# Stepwise changes to a nanobody against an FCD domain-containing protein

The target is an FCD domain-containing protein from Streptosporangiaceae.

Target sequence: MLDLYRVRRVLEGAAVRRKPSEEALTVIKEAVAEARRAAAQDDWQRVGTANIRFHQTLVSLNESPRIDEAMRQLLAELRLVFHVMENPRAFHEPFIERNLTLIGLIESGRPEEAAAYLDDYLDHAERLLIHAYEPNR

Starting nanobody, numbered sequentially along the chain: QVQLVESGGGLVQAGGSLRLSCAASGFTISDSYAAWYRQAPGKEREWVAAITSYRLTTKYADSVKGRFTISRDNAKNTVYLQMNSLKPEDTAVYYCYVNPDKKYWGQGTQVTVSA

Predicted structure:
């Protein structure tokens, strides 16, 4: 569990420092738009799928097929963990607006600010998952 | 009511030090990302430093690395910015920013560094 987020911090941290092409930015923004549409329909599994696509597309900014494959496998592990949790809304809803904020920081060309925001983003995501997974909550 | 109140600004000679404080009321900052921004006259607002909510990881703009230190005291519900080796280029209004989901901003505190 903790090591999975270590890998995310490394791969996603590098990605947010890169300047995306217009094409990449469009794909990333569409993932957030899909999450918002799904949330409006109370479809939290679809929100989860869109959030996973957001992170896969984000990591693709590193322009490495090997990194893309590693992230795909990691996100598949996360999807399985999310699937067995009882409350998918609790895991996905907080990140819809956070994904939009992160895009704005990347788009404005502020890489160190984007990286600092992402560090907190992943801290929050990890904490939510650990809290839900612990039997003594 | 939620408030962020900055203090500790002032006039200081180059090479000097100041410690800024950002006291929160109406909410608990220990669960929140906190950052300092600054804005010099005629310039865009610039991110300066941040501290995360869980791992307490700190990050700094290149222009302040090694000179500024962000910290937090959860018992006092307060975030700090220790500014050492101040330069005239550090002259700006400094703003505290907490909780990027709610986007709470302080009113700012003036820092003026004379040559």
């Amino acid at each position: 569990m903790l090591d999975l987020y270590r890998v995310r911090r490394v791969l996603e941290g590098a990605a947010v420092r890169r300047k995306p092409s217009e094409e990449a930015l469009t794909v990333i923004k569409e993932a957030v738009a899909e999450a918002r549409r799904a949330a409006a329909q109370d479809d939290w599994q679809r929100v989860g799928t869109a959030n996973i696509r957001f992170h896969q597309t984000l990591v693709s900014l590193n322009e490495s097929p090997r990194i893309d494959e590693a992230m795909r496998q990691l996100l598949a592990e996360l999807r399985l963990v999310f699937h067995v949790m009882e409350n998918p809304r609790a895991f996905h809803e907080p990140f819809i607006e956070r994904n939009l904020t992160l895009i704005g920081l990347i788009e404005s060309g502020r890489p160190e600010e984007a990286a600092a925001y992402l560090d907190d983003y992943l801290d929050h995501a990890e904490r939510l998952l650990i809290h839900a997974y612990e039997p003594n909550r | 009511q939620v408030q962020l109140v900055e203090s500790g600004g002032g006039l200081v000679q180059a090479g000097g030090s100041l410690r800024l404080s950002c006291a929160a009321s109406g909410f608990t900052i220990s669960d929140s990302y906190a950052a300092w921004y600054r804005q010099a006259p005629g310039k865009e607002r610039e991110w300066v430093a941040a501290i995360t909510s869980y791992r307490l990881t700190t990050k700094y703009a290149d222009s302040v690395k090694g000179r500024f230190t962000i910290s937090r005291d959860n018992a006092k519900n307060t975030v700090y910015l220790q500014m050492n080796s101040l330069k005239p280029e550090d002259t700006a209004v400094y703003y505290c920013y907490v909780n990027p989901d709610k986007k709470y901003w302080g009113q700012g505190t003036q820092v003026t560094v004379s040559a």

All structures and binding effects here are computed rather than measured, and may be mistaken.

## Step 1: Y54L+R55E

In the binder's CDR2, Y54 rests against target D123 and R127. Its neighbor R55 forms salt bridges with target D123 and E126, close to the like-charged R9.

After Y54L+R55E, the binder is predicted to bind far more loosely, so the starting design remains the parent sequence. No reliable pose emerges. Losing the ring or placing an acid beside target acids could each be responsible.

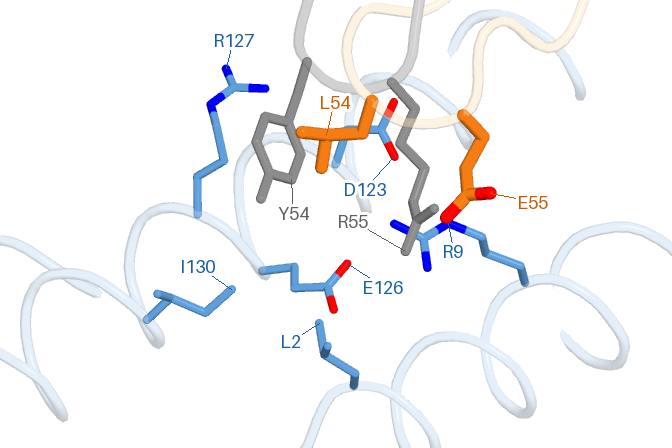
Y54L+R55E, with old side chains gray, new ones orange, and target residues including R9, D123, E126 and R127 blue. These views use one predicted model apiece and draw its polar contacts as dashes; the text goes by what most predictions agree on, which may be fewer bonds.

## Step 2: R55T

This change alters only binder R55, which also hydrogen-bonds to target D123 through its backbone.

Versus the parent sequence, R55T is predicted to bind worse and is dropped. The variant cannot be placed with confidence. Threonine gives up the salt bridges, and its branch near the backbone may fit this loop poorly.

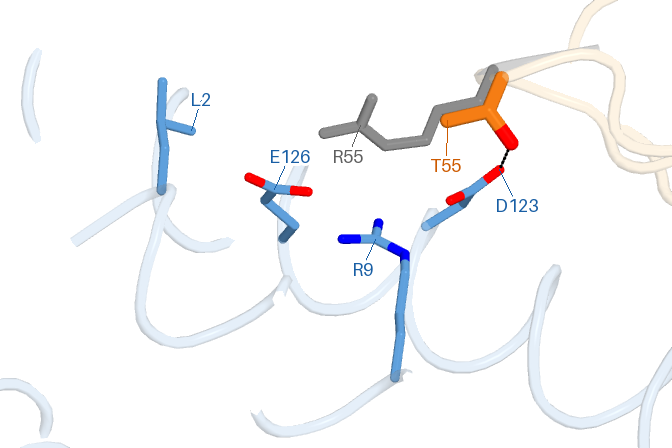
R55T beside target R9, D123 and E126.

## Step 3: D31G

Binder D31, in CDR1, forms a salt bridge with target R127.

Given D31G, predicted binding rises, and the variant becomes the parent sequence. G31 only grazes target H124, but binder S53 gains a hydrogen bond to that histidine and binder Y54 now packs against it. Removing the side chain may let CDR2 settle closer, outweighing the lost charge pair.

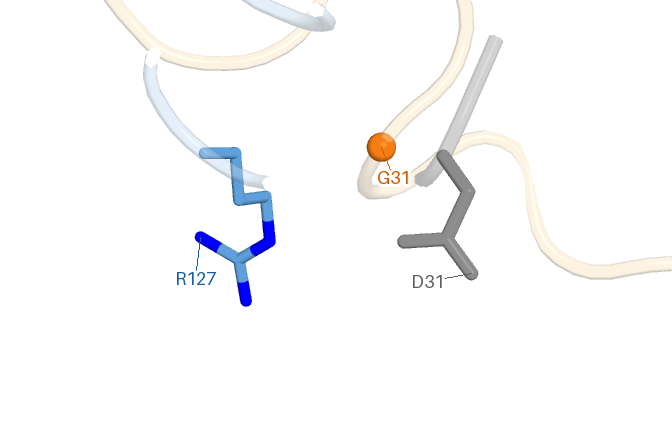
D31G beside target R127.

## Step 4: G31V+Y33W+Y54K

In the binder, G31 brushes target H124, Y33 lies against target A116 and D120, and Y54 covers target D123, H124 and R127.

Together these changes strongly disfavor binding in the model, and none is kept. With no dependable pose, the cause is open: larger residues may crowd CDR1, or lysine may be repelled by target R127.

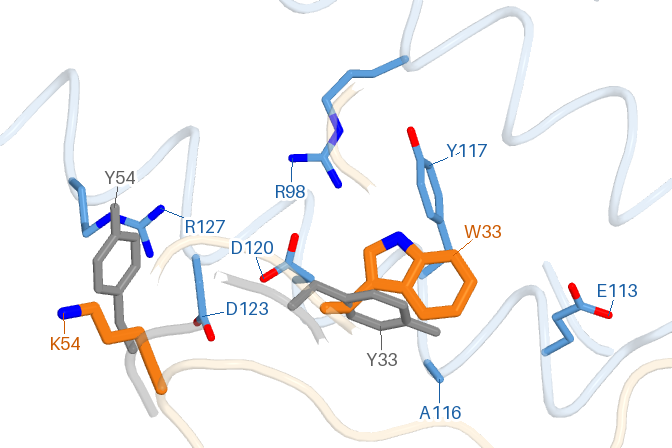
Y33W and Y54K among target residues including A116, D120, D123 and R127.

## Step 5: S53G+P100R

Binder S53 hydrogen-bonds to target D120 and H124, while P100 in CDR3 sits against target Y117.

As a result of S53G+P100R, predicted affinity is gained, and both changes carry forward. G53 keeps the backbone bond to target D120, and R100 packs and hydrogen-bonds with target H124. Binder Y33 and N99 pick up target Y117, while binder D101 loses its salt bridge to target R98. The loops appear to resettle favorably, though neither change can be credited alone.

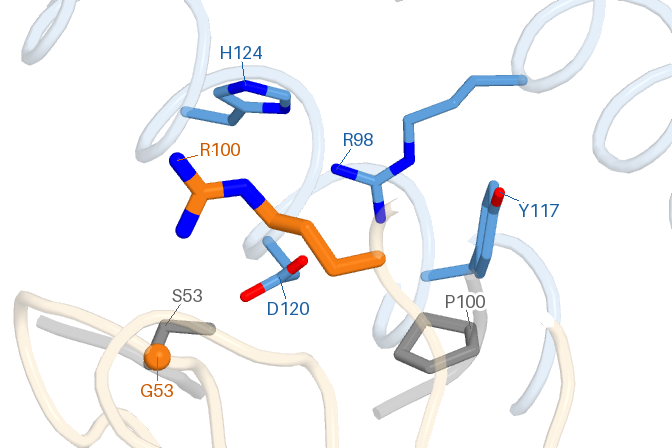
S53G+P100R with target R98, Y117, D120 and H124.

## Step 6: Y54L

Binder Y54 still lies across target D123, H124 and R127. Leucine offers a hydrophobic side chain without the ring or hydroxyl.

For the Y54L variant, the modelled interface binds far worse, and the parent sequence stands. No trustworthy pose is found. A flat aromatic ring probably suits the histidine and arginine surfaces better than a branched chain. This loss could also be enough to explain step 1.

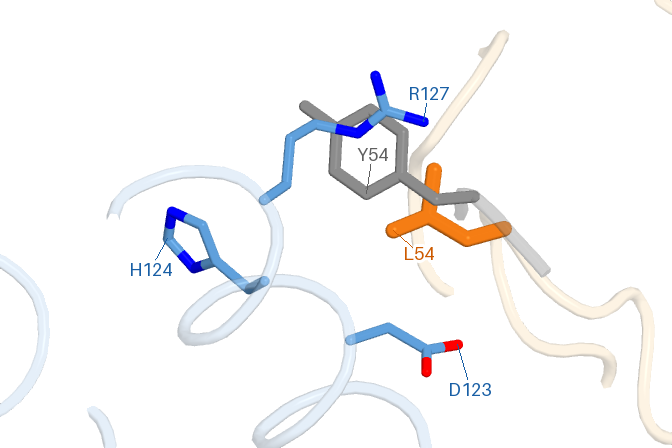
Y54L beside target D123, H124 and R127.

## Step 7: G31D+N99Q

Binder G31 now makes only faint contact with target D120, and N99 in CDR3 hydrogen-bonds to target Y117.

After G31D+N99Q, the binder is expected to bind more loosely, so both are set aside. D31 regains the salt bridge with target R127, Q99 bonds to and packs against target Y117, and binder K103 reaches target T101. However, binder Y54 loses target H124, and binder K59 loses a salt bridge to target D119. As step 3 suggests, aspartate at 31 may hold CDR2 in a poorer position, although Q99 could contribute.

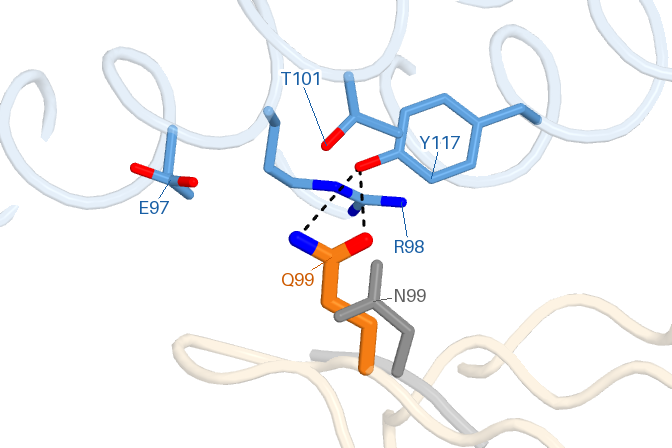
N99Q with target E97, R98, T101 and Y117.

## Step 8: T52E+Y54D

Binder T52 packs against target D119 and D120 and hydrogen-bonds to D123. Binder Y54 spans target D123, H124 and R127.

Versus the parent sequence, T52E+Y54D is computed to bind far worse and is discarded. Its placement is uncertain. Repulsion between the new acids and the target's aspartates is plausible, on top of losing the ring.

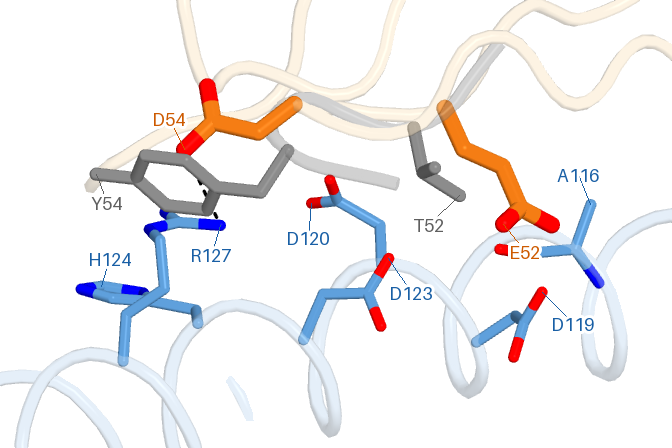
T52E+Y54D among target residues including D119, D120, D123 and R127.

## Step 9: R55S+N99E+K102D

Binder R55 pairs with target D123 but sits near target R9. In CDR3, N99 bonds to target Y117, and K102 has no lasting target contact.

With these changes, predicted binding rises, and all three enter the parent sequence. S55 hydrogen-bonds to target D123 through both backbone and side chain. E99 keeps the bond to target Y117, packs against it and adds a salt bridge with target R98, while D102 stays unengaged. The new charge pair and relief of repulsion near target R9 are both possible causes.

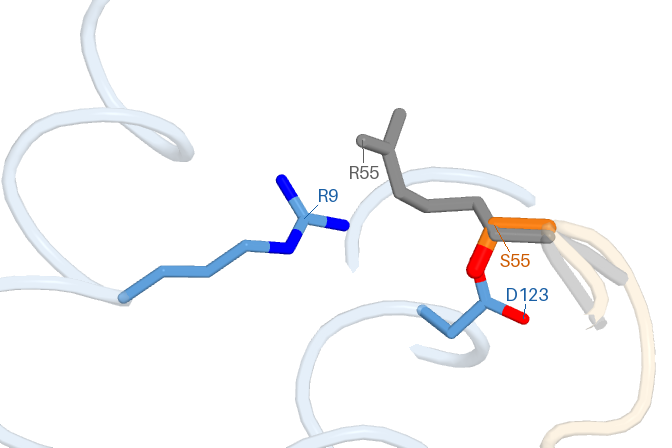
R55S beside target R9 and D123.

## Step 10: A50S

Binder A50, in CDR2, lightly touches target A116.

A50S has a roughly neutral influence on predicted binding and is not retained. Serine makes the same marginal contact, and binder T52 loses its hydrogen bond to target D123. The added hydroxyl seems to fit without finding a target partner.

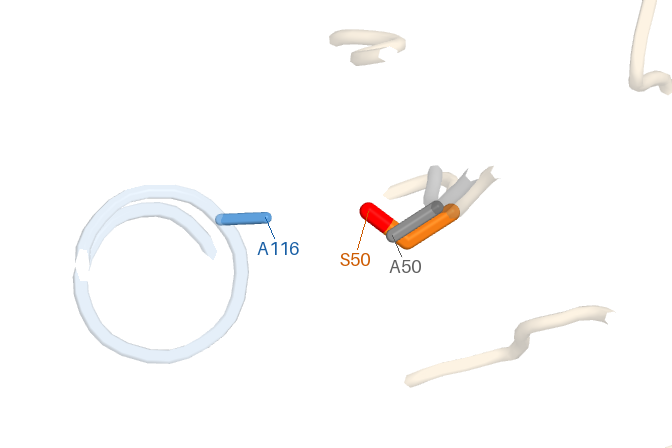
A50S beside target A116.

## Step 11: Y33E+E99Q

Binder Y33 rests on target Y117 and D120, and binder E99 engages target R98 and Y117.

As a result of Y33E+E99Q, much predicted affinity is lost, and the parent sequence is unchanged. The model settles on no convincing pose. Glutamate at 33 would replace ring packing with a negative charge beside target D120, and glutamine cannot form the salt bridge to target R98. Either could matter.

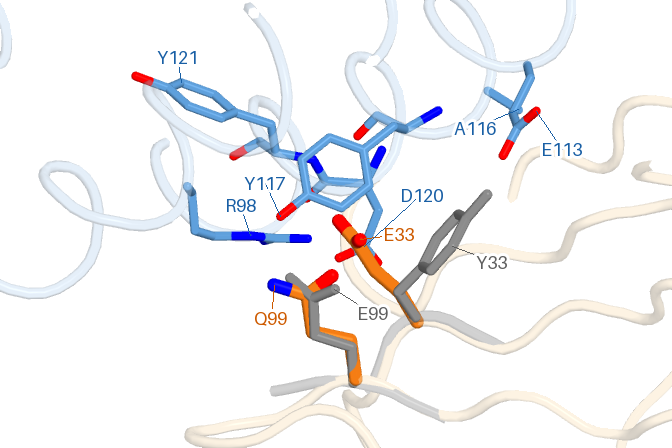
Y33E+E99Q laid onto the parent's pose, near target R98, Y117 and D120.

## Step 12: A34S+S55R+D102K

Binder A34 in CDR1 and D102 in CDR3 make no consistent target contact, while S55 bonds to target D123.

For this variant, the modelled interface binds about the same, and the parent sequence stays. R55 keeps the backbone bond to target D123 and again lies near target R9, while S34 and K102 remain unengaged. Undoing two changes from step 9 costs little, which points to N99E as the main gain there, provided A34S is not compensating.

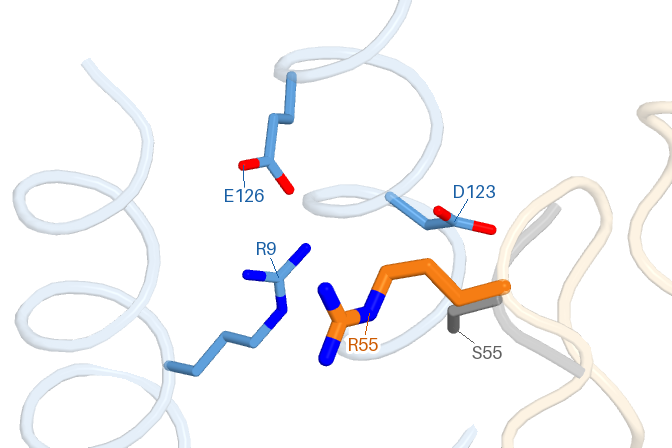
S55R beside target R9, D123 and E126.

## Step 13: G53P

Binder G53 holds target D120 through a backbone hydrogen bond.

After G53P, the binder is predicted to bind far more loosely, so glycine stays. There is no reliable structure to inspect. Proline lacks an amide hydrogen and restricts the backbone, so it likely disrupts a bond that both serine and glycine can make.

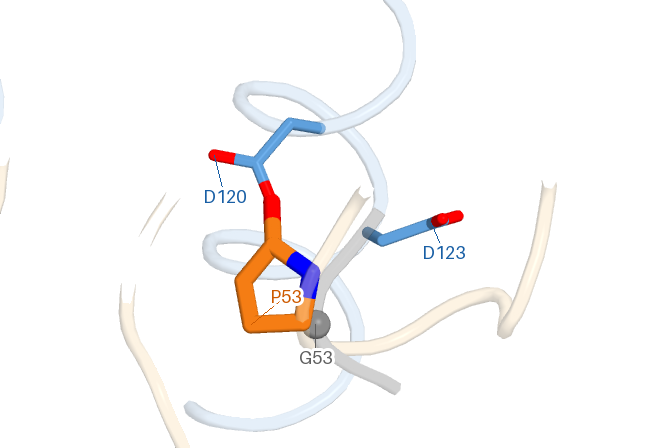
G53P beside target D120 and D123.

## Step 14: S55K+K59M+E99W

Binder S55 bonds to target D123, and binder E99 to target R98 and Y117. Binder K59 lies along target A115 and A116, near R17, and pairs with D119.

Versus the parent sequence, this combination is expected to bind far worse and is dropped. Its contacts cannot be assigned confidently. Removing the salt bridges is a plausible cause, and tryptophan may also be too bulky.

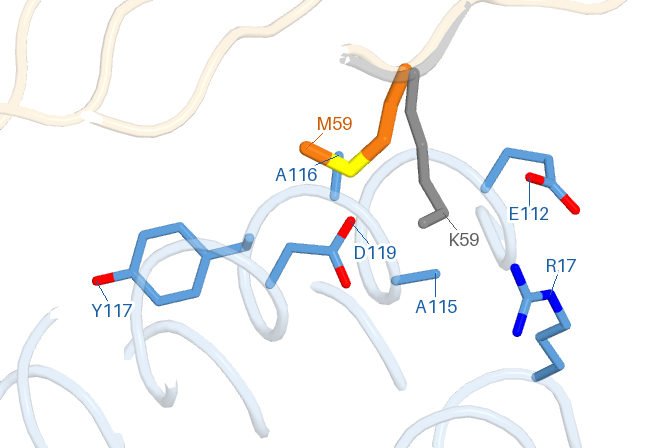
K59M laid onto the parent's pose, near target R17, A115, A116 and D119.

## Step 15: S30E+S55R

Binder S30, in CDR1, has no stable target contact, and binder S55 hydrogen-bonds to target D123.

Given S30E+S55R, predicted binding stays about level, and the parent sequence is kept. E30 finds no target partner. R55 retains the backbone bond and forms a salt bridge with target D123, perhaps offset by repulsion from target R9. Since serine and arginine both serve here, the setback in step 2 may reflect threonine's shape or that earlier sequence context.

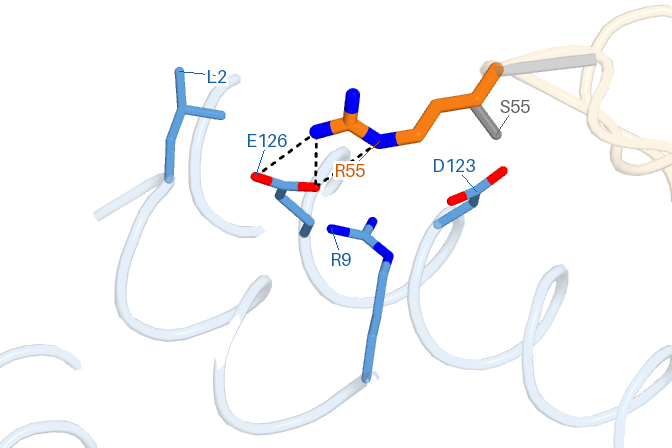
S55R with target L2, R9, D123 and E126.

## What the target wants from a binder

The best design carries D31G+S53G+R55S+N99E+P100R+K102D. It is predicted to bind far better than the start, with a confidently modelled interface.

Final sequence: QVQLVESGGGLVQAGGSLRLSCAASGFTISGSYAAWYRQAPGKEREWVAAITGYSLTTKYADSVKGRFTISRDNAKNTVYLQMNSLKPEDTAVYYCYVERDDKYWGQGTQVTVSA

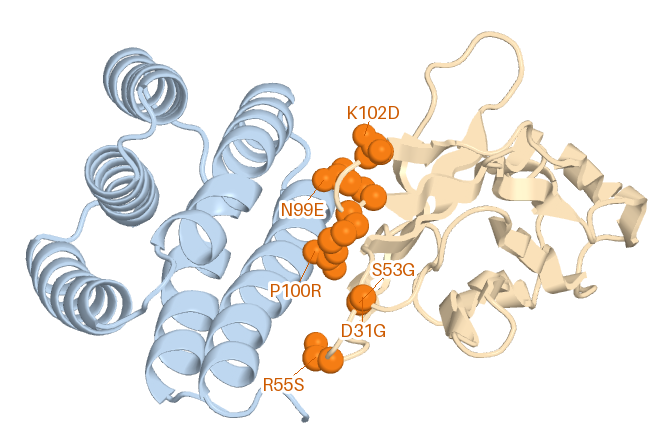
The final complex, with the target pale blue, the binder pale orange and side chains that differ from the start as orange spheres.

The predictions favor a CDR2 fitted closely to the target's helical stretch from D119 to R127. The clearest preferences are tyrosine at binder 54, against target H124 and R127, and a backbone at 53 that can bond to target D120. Binder 55 accepts serine or arginine beside target D123, and glycine is favored over aspartate at 31.

The model also favors glutamate at binder 99, facing target R98 and Y117. Binder Y33 supplies ring packing, T52 a hydroxyl for target D123, and K59 a positive charge for target D119, though none of these is changed in isolation. Framework Y37 and W47 cover target E113 and its surroundings, and binder K103 bonds to target T101, all untested. Binder R100 is not among the main final contacts, so its role is uncertain.

The predictions argue against leucine at binder 54, proline at 53 and threonine at 55. Combined changes also suggest avoiding acids at binder 33, 52 and 54, next to the target's aspartates, and preserving the salt bridges to target R98 and D119.